# Mutating a minibinder against a chytrid CoA-binding domain-containing protein

Our target was a CoA-binding domain-containing protein from Chytridiomycetes.

Target sequence: MTPPTYSSAAKMALAQAQFFKQGKFAVVGASQDPSKFGYKVLKWYLNHDLPVVPINPNGRAIDNIPTLLSLSALPCASSYAISVITPPSVTRGVIAQAEELGIRHVWLQPGAEDAEALATATASGMNVIAGGGVCVLVSGSEAMRAAAKL

Starting binder sequence: MTKEEKKEFRKKLNDFLDKILAELEKIADELEKDGGLEAKRNYRIVMGIIRTIVATQMRLELPWEEEDAKE

In silico complex, binder last:
Amino acid sequence: MTPPTYSSAAKMALAQAQFFKQGKFAVVGASQDPSKFGYKVLKWYLNHDLPVVPINPNGRAIDNIPTLLSLSALPCASSYAISVITPPSVTRGVIAQAEELGIRHVWLQPGAEDAEALATATASGMNVIAGGGVCVLVSGSEAMRAAAKL
Amino acid sequence: MTKEEKKEFRKKLNDFLDKILAELEKIADELEKDGGLEAKRNYRIVMGIIRTIVATQMRLELPWEEEDAKE
């Protein structure tokens, strides 16, 4: 007798809950422009009282929160779960760096997905949240509640 | 389309989607307050629509940013 096959939705929900178990977060592609989703995602983390570090190579502070230029500037980078809001071509480099730094939890927000980046993250054994329109702005609160039950 | 026409189209689309989101959020709030079995099912449907709209807005934003940066 073969074990039952879990649905893709259940696997995605578990991945989201596991992401929030990390307790430290970074937003790659954070923006100082309030009309941009890189700003809105950062504010989502802040509004939920989650420890979050904005990452943007332009180095500009966001609402007086200092930004880091890259993932390599994070102290103990492997302990962070990252939300990625970058163009797909940039996402490839972000995932390569995440692998190098031992980061295990990655959420590619809608628009940041890249087939090569996804293949790299999956082959590295990362917990990857990508596709299906799943974004932190809409599903993050339920995912946080689910993480509390793990 | 010219660069200016693309910008105007993007603004029109996002303004319209924001209006739809505002109305859907009101509906979701009412369903959540109701709390019955049918309301819970309909809540999940409405939240699915909201997710699709927000994801669409996010997917549109990033390519537009790349295009603008290539000026």

Every structure and binding effect here was inferred by computation rather than observed.

## 1. R51S + E61F

The R51S + E61F variant was predicted to be a far weaker binder than its parent, the starting design. In the parent, binder Arg51 lay against target Gly133, while binder Glu61 touched target Lys36 and Phe37 and hydrogen-bonded to the Phe37 backbone. A phenylalanine side chain cannot make that bond, but the candidate had no reliable bound position, and we could not divide the blame between the mutations.

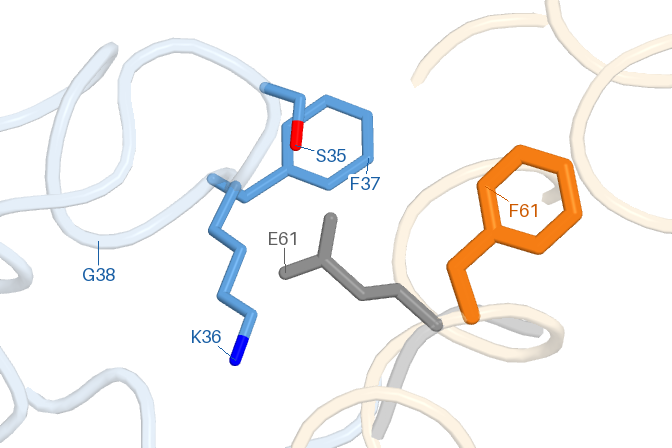
E61F near target Lys36 and Phe37, with the old side chain in gray, the new one in orange and target residues in blue. Throughout, dashed lines are the polar contacts of just the one model drawn; the text counts only contacts that most of the models share.

## 2. I50M + R51E

Introducing I50M + R51E kept the predicted affinity about the same. Binder Met50 only grazed target Val138, where isoleucine had rested. Binder Glu51 kept target Gly133, reached Val134 and Val138, and hydrogen-bonded to Ser139 and the Cys135 backbone. Farther along the helix, however, binder Leu62 lost target Gly111 and Ala112. Gains and losses may have cancelled, and the parent stayed.

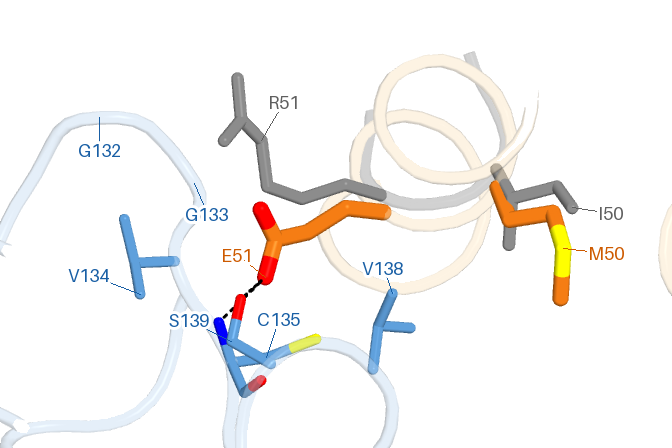
I50M + R51E beside target Gly133, Cys135, Val138 and Ser139.

## 3. D34I

According to the prediction, D34I made the binder no better or worse at holding the target. This position sat on the binder's first helix, whereas the second helix formed the interface. Neither side chain made steady contact with the target, and the mutation was dropped.

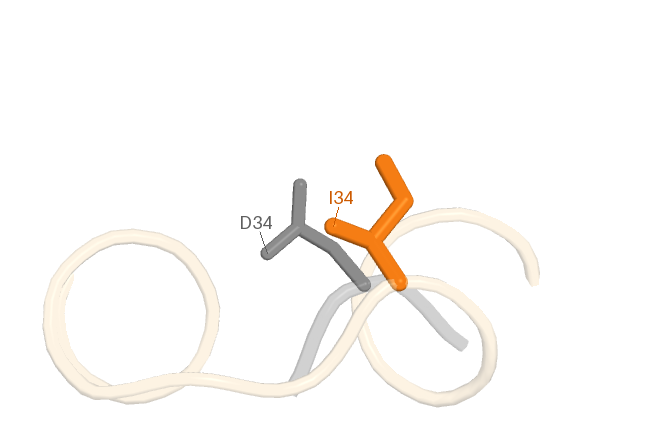
D34I, with no target residue close enough to draw.

## 4. L62I

With L62I, predicted binding improved, and this candidate became the parent. Like leucine, binder Ile62 nestled against target Ile85, Thr86, Gly111 and Ala112. Binder Pro63 now reached target Gly111, although binder Glu65 lost its salt bridge to target Lys36 and binder Glu66 its hydrogen bond to target Ser89. Isoleucine branches closer to the backbone, which may have seated this end of the helix better against the target's loops.

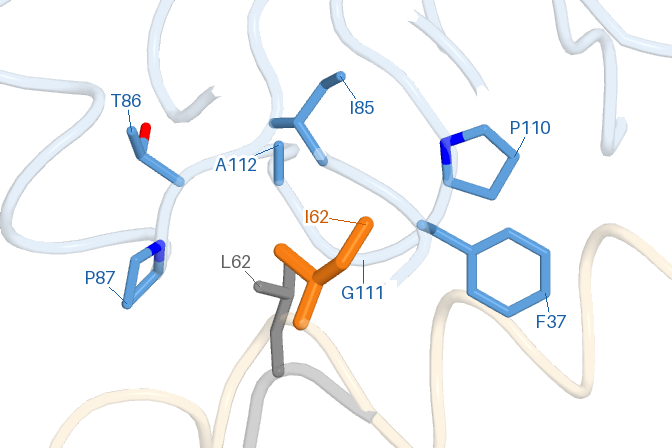
L62I among target Ile85, Thr86, Gly111 and Ala112.

## 5. A55N + E61M

The A55N + E61M variant was computed to bind far more weakly than the parent. Binder Ala55 had fitted against target Pro110 and Gly133, and the candidate could not be placed with confidence. Asparagine may have crowded that spot, and methionine could not replace the hydrogen bond from binder Glu61 to target Phe37. Either mutation could have been responsible.

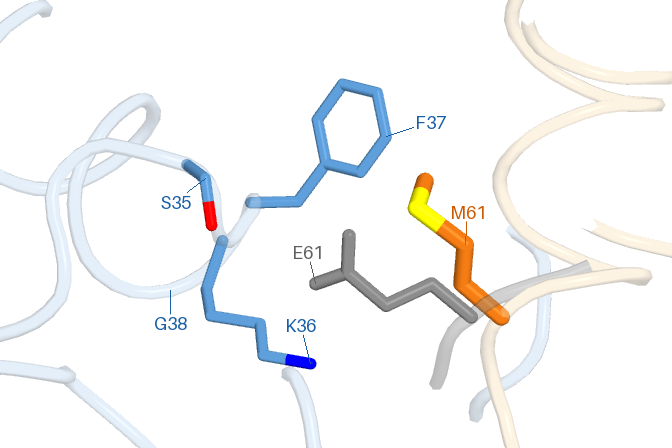
E61M laid onto the parent's pose, near target Lys36 and Phe37.

## 6. E65F

Introducing E65F lowered the modelled affinity. Binder Glu65 had only brushed target Pro87, while the phenylalanine settled against both Pro87 and Gly29. Meanwhile, binder Ile62 lost target Ala112, and binder Pro63 lost target Gly111. The bulky ring seemed to gain its contacts at its neighbours' expense.

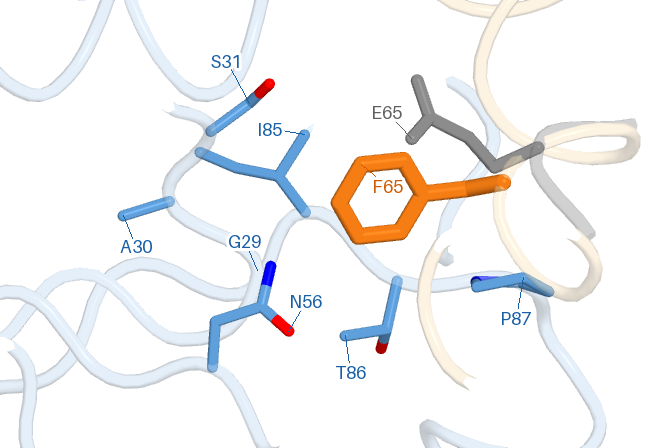
E65F near target Gly29 and Pro87.

## 7. E61D

By the prediction, E61D made the binder worse at holding the target. Binder Asp61 kept the charge, the contacts with target Lys36 and Phe37, and the backbone hydrogen bond, so its own contacts did not explain the loss. Perhaps the shorter side chain made the helix shift: binder Pro63 left target Gly111, and binder Ile62 picked up target Pro87.

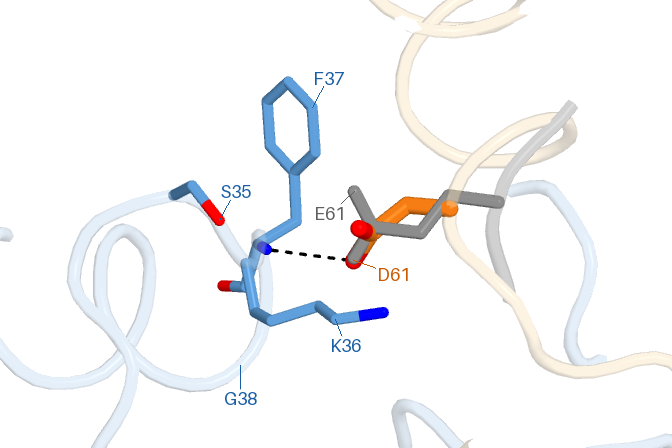
E61D beside target Ser35, Lys36, Phe37 and Gly38.

## 8. R51L

With R51L, predicted binding suffered badly. Binder Arg51 had lain against target Gly133, and with leucine no dependable complex emerged. Remember that glutamate had been tolerated here, alongside I50M. Positive charge therefore seemed less important than a long side chain with a polar tip, which could suit the exposed backbone of a glycine-rich loop.

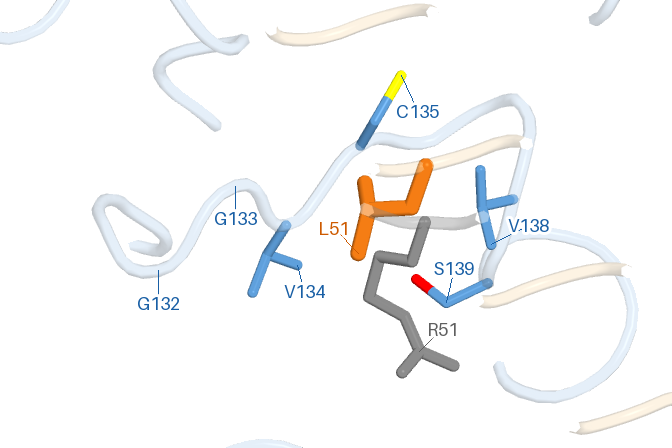
R51L beside target Gly132, Gly133 and Val134.

## 9. I62L + P63K

The I62L + P63K variant was a stronger predicted binder than the parent and replaced it. The restored binder Leu62 kept target Ile85, Thr86, Gly111 and Ala112 and added Pro87. Binder Lys63 gave up proline's contact with target Gly111 and found no steady partner, while binder Arg59 lost its salt bridge to target Glu113.

Why would a lysine without a partner help? Proline lacks the backbone hydrogen needed for regular helical bonding, so removing it may have let the helix present Leu62 more favorably.

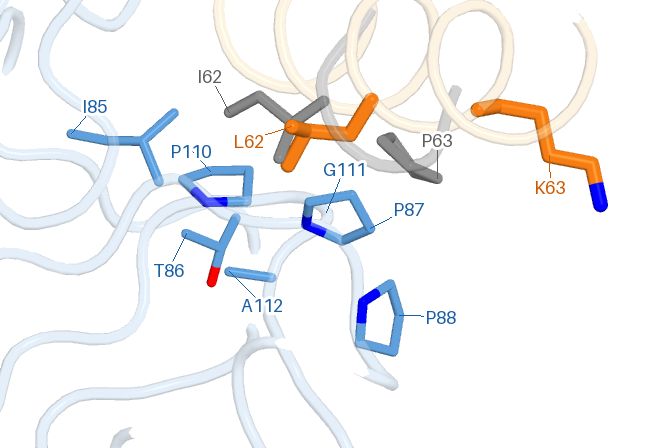
I62L + P63K near target Ile85, Thr86, Pro87 and Gly111.

## 10. D34I + R51Q

Introducing D34I + R51Q left the computed affinity about level, and neither mutation was kept. Binder position 34 again had no lasting target contact. Binder Gln51 stayed on target Gly133, added Val134 and hydrogen-bonded to the Gly132 backbone. This fitted the idea that the loop accepted long polar side chains, whatever their charge.

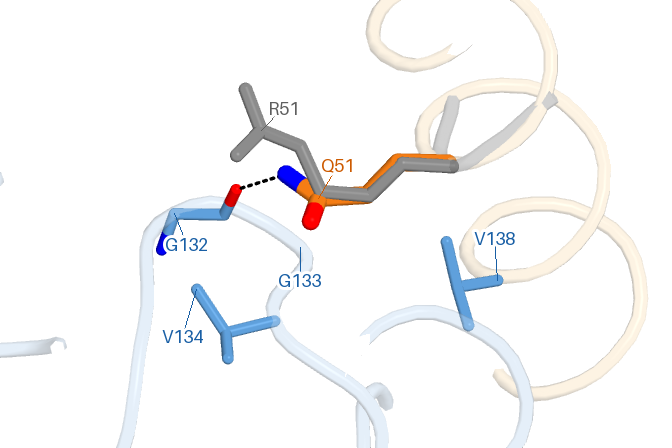
R51Q beside target Gly132, Gly133 and Val134.

## 11. L62E

According to the prediction, L62E made the binder much worse at holding the target. Binder Leu62 had sat between two target loops, one carrying Ile85 and Pro87, the other Gly111 and Ala112. With glutamate, no convincing bound arrangement was found. Burying a charge against this largely nonpolar patch probably cost too much.

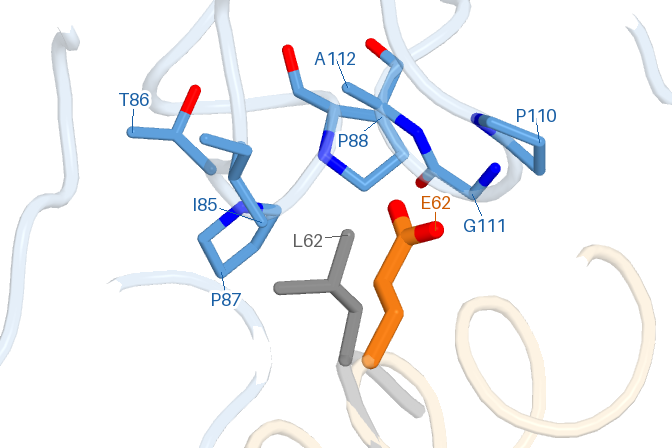
L62E laid onto the parent's pose, among target Ile85, Pro87, Gly111 and Ala112.

## 12. I50V

As for I50V, modelled binding was essentially unaffected. Binder Val50 touched target Val138 as isoleucine had, suggesting that the extra carbon contributed little. The parent kept its isoleucine.

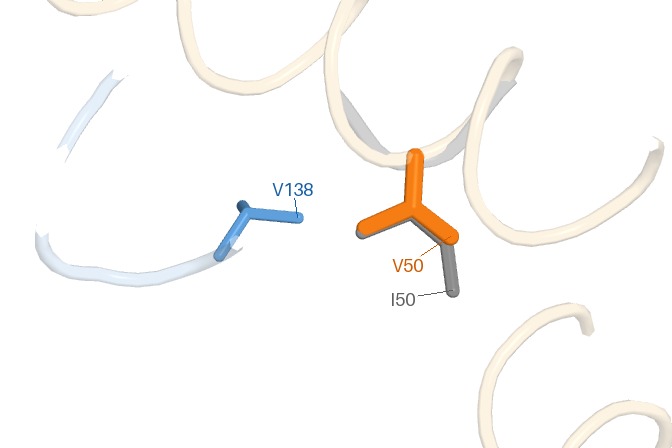
I50V next to target Val138.

## 13. A55L

The A55L variant was predicted to be a far weaker binder than the parent. Binder Leu55 retained alanine's contacts with target Pro110 and Gly133 and added Cys135, but binder Arg51 moved from target Gly133 to Val138. The larger side chain probably wedged the helix away from a loop that alanine had let it approach closely.

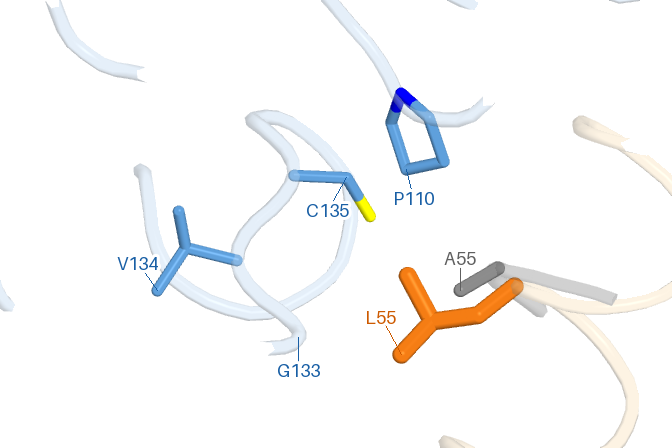
A55L against target Pro110, Gly133 and Cys135.

## 14. K40R

Introducing K40R preserved the expected affinity. Although position 40 lay on the binder's second helix, neither lysine nor arginine engaged the target steadily, and the charge was unchanged. The mutation was not carried forward.

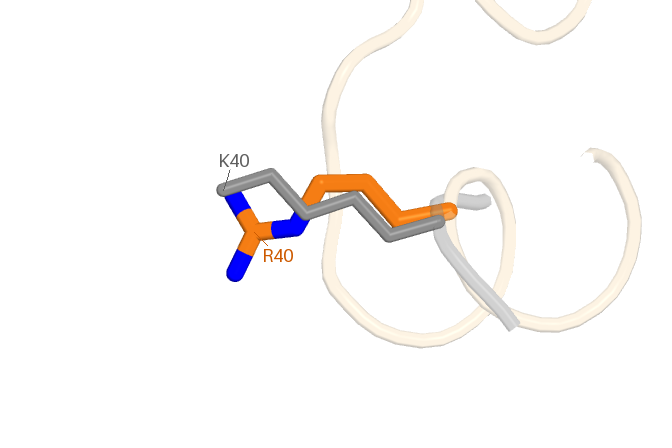
K40R, with no target residue near enough to show.

## 15. E30D

In the prediction, E30D left the binder holding the target about as well as before. It shortened an acidic side chain on the binder's first helix that had no consistent target contact in either form. The parent stood.

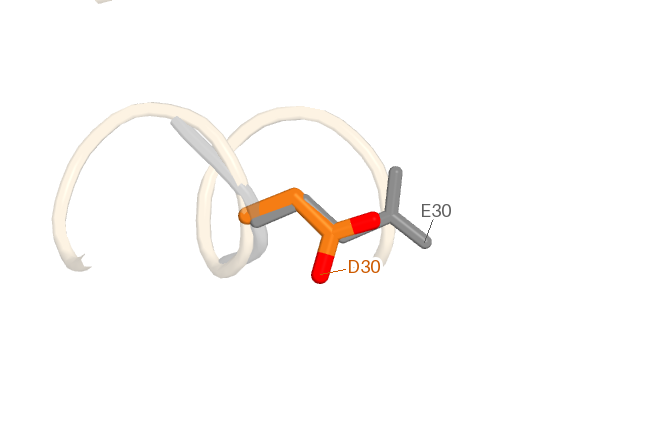
E30D, with no target residue within drawing range.

## 16. R51L + E61A

With R51L + E61A, computed binding suffered severely. Binder Leu51 spread from target Gly133 onto Val134 and Val138. Binder Ala61 still touched target Phe37 but lost Lys36 and the backbone hydrogen bond. Binder Leu62 also lost target Pro87, and the return of the salt bridge from binder Arg59 to target Glu113 did not compensate. Since R51L had been damaging alone, we could not tell what E61A added.

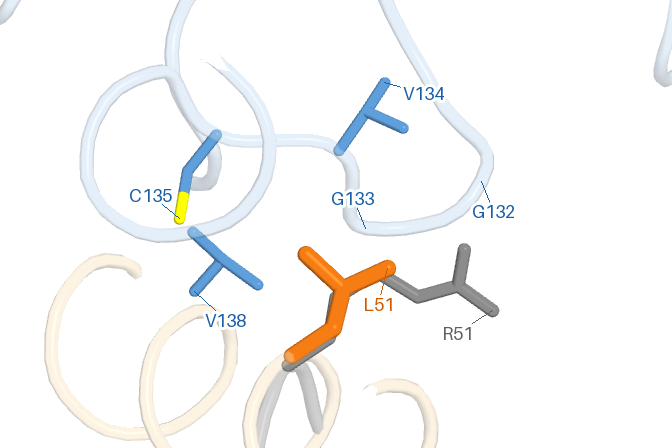
R51L near target Gly133, Val134 and Val138.

## 17. I27M + R51Q

The I27M + R51Q variant was much like the parent in predicted binding and did not replace it. Binder Gln51 again kept target Gly133 and hydrogen-bonded to the Gly132 backbone, while binder position 27 had no steady target contact before or after. Once more, the extra bond brought no evident gain.

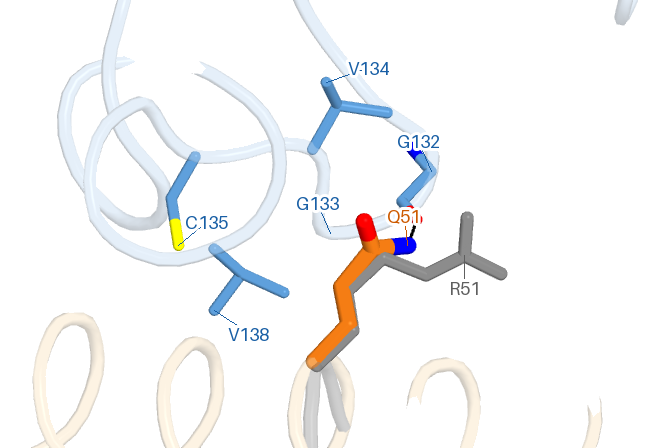
R51Q near target Gly132 and Gly133.

## 18. I27M

Introducing I27M alone kept the predicted affinity about where it was. Neither side chain at this position in the binder's first helix held onto the target, and the parent stayed. This also suggested that R51Q had been neutral in the previous candidate, with no hidden trade between the mutations.

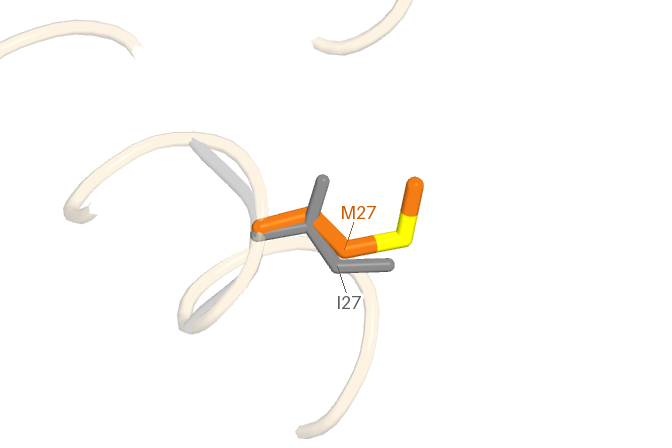
I27M, with no target residue close enough to appear.

## What the predictions favored

The best design was candidate 9: MTKEEKKEFRKKLNDFLDKILAELEKIADELEKDGGLEAKRNYRIVMGIIRTIVATQMRLELKWEEEDAKE

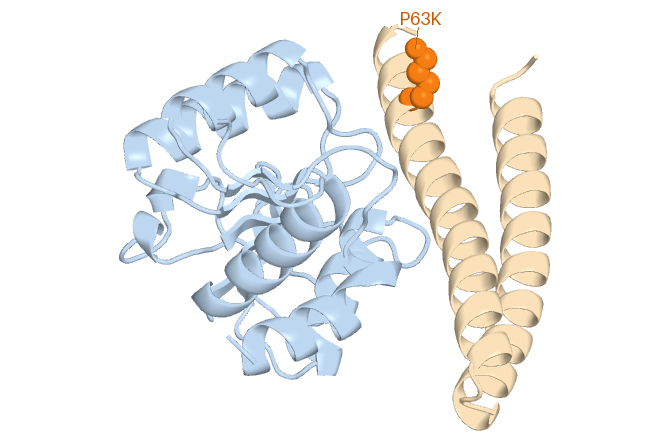
The final complex, with the target in pale blue, the binder in pale orange and the P63K side chain as orange spheres.

This design was predicted to bind far better than the start. Because L62I had been reversed, P63K was the only net mutation and earned the credit, plausibly through helix shape. Isoleucine had beaten leucine at position 62 beside proline, but was never tried beside lysine.

So what did this target want? The predictions favored a single helix carrying the interface. Binder Val54 lay on target Cys135 and Val138, binder Gln57 and Met58 on target Phe37, and binder Met58 and Arg59 on target Pro110, although none of these was varied. Among the binder positions tested, they favored a nonpolar side chain at 50, a long polar one at 51 and a small alanine at 55. They also favored glutamate at 61, reaching the backbone of target Phe37, a branched hydrophobic residue at 62, and lysine over proline at 63.

The binder residues to avoid were leucine at 51 or 55, aspartate at 61, glutamate at 62 and phenylalanine at 65. Mutations away from the interface changed little, and added contacts alone were a poor guide to predicted affinity.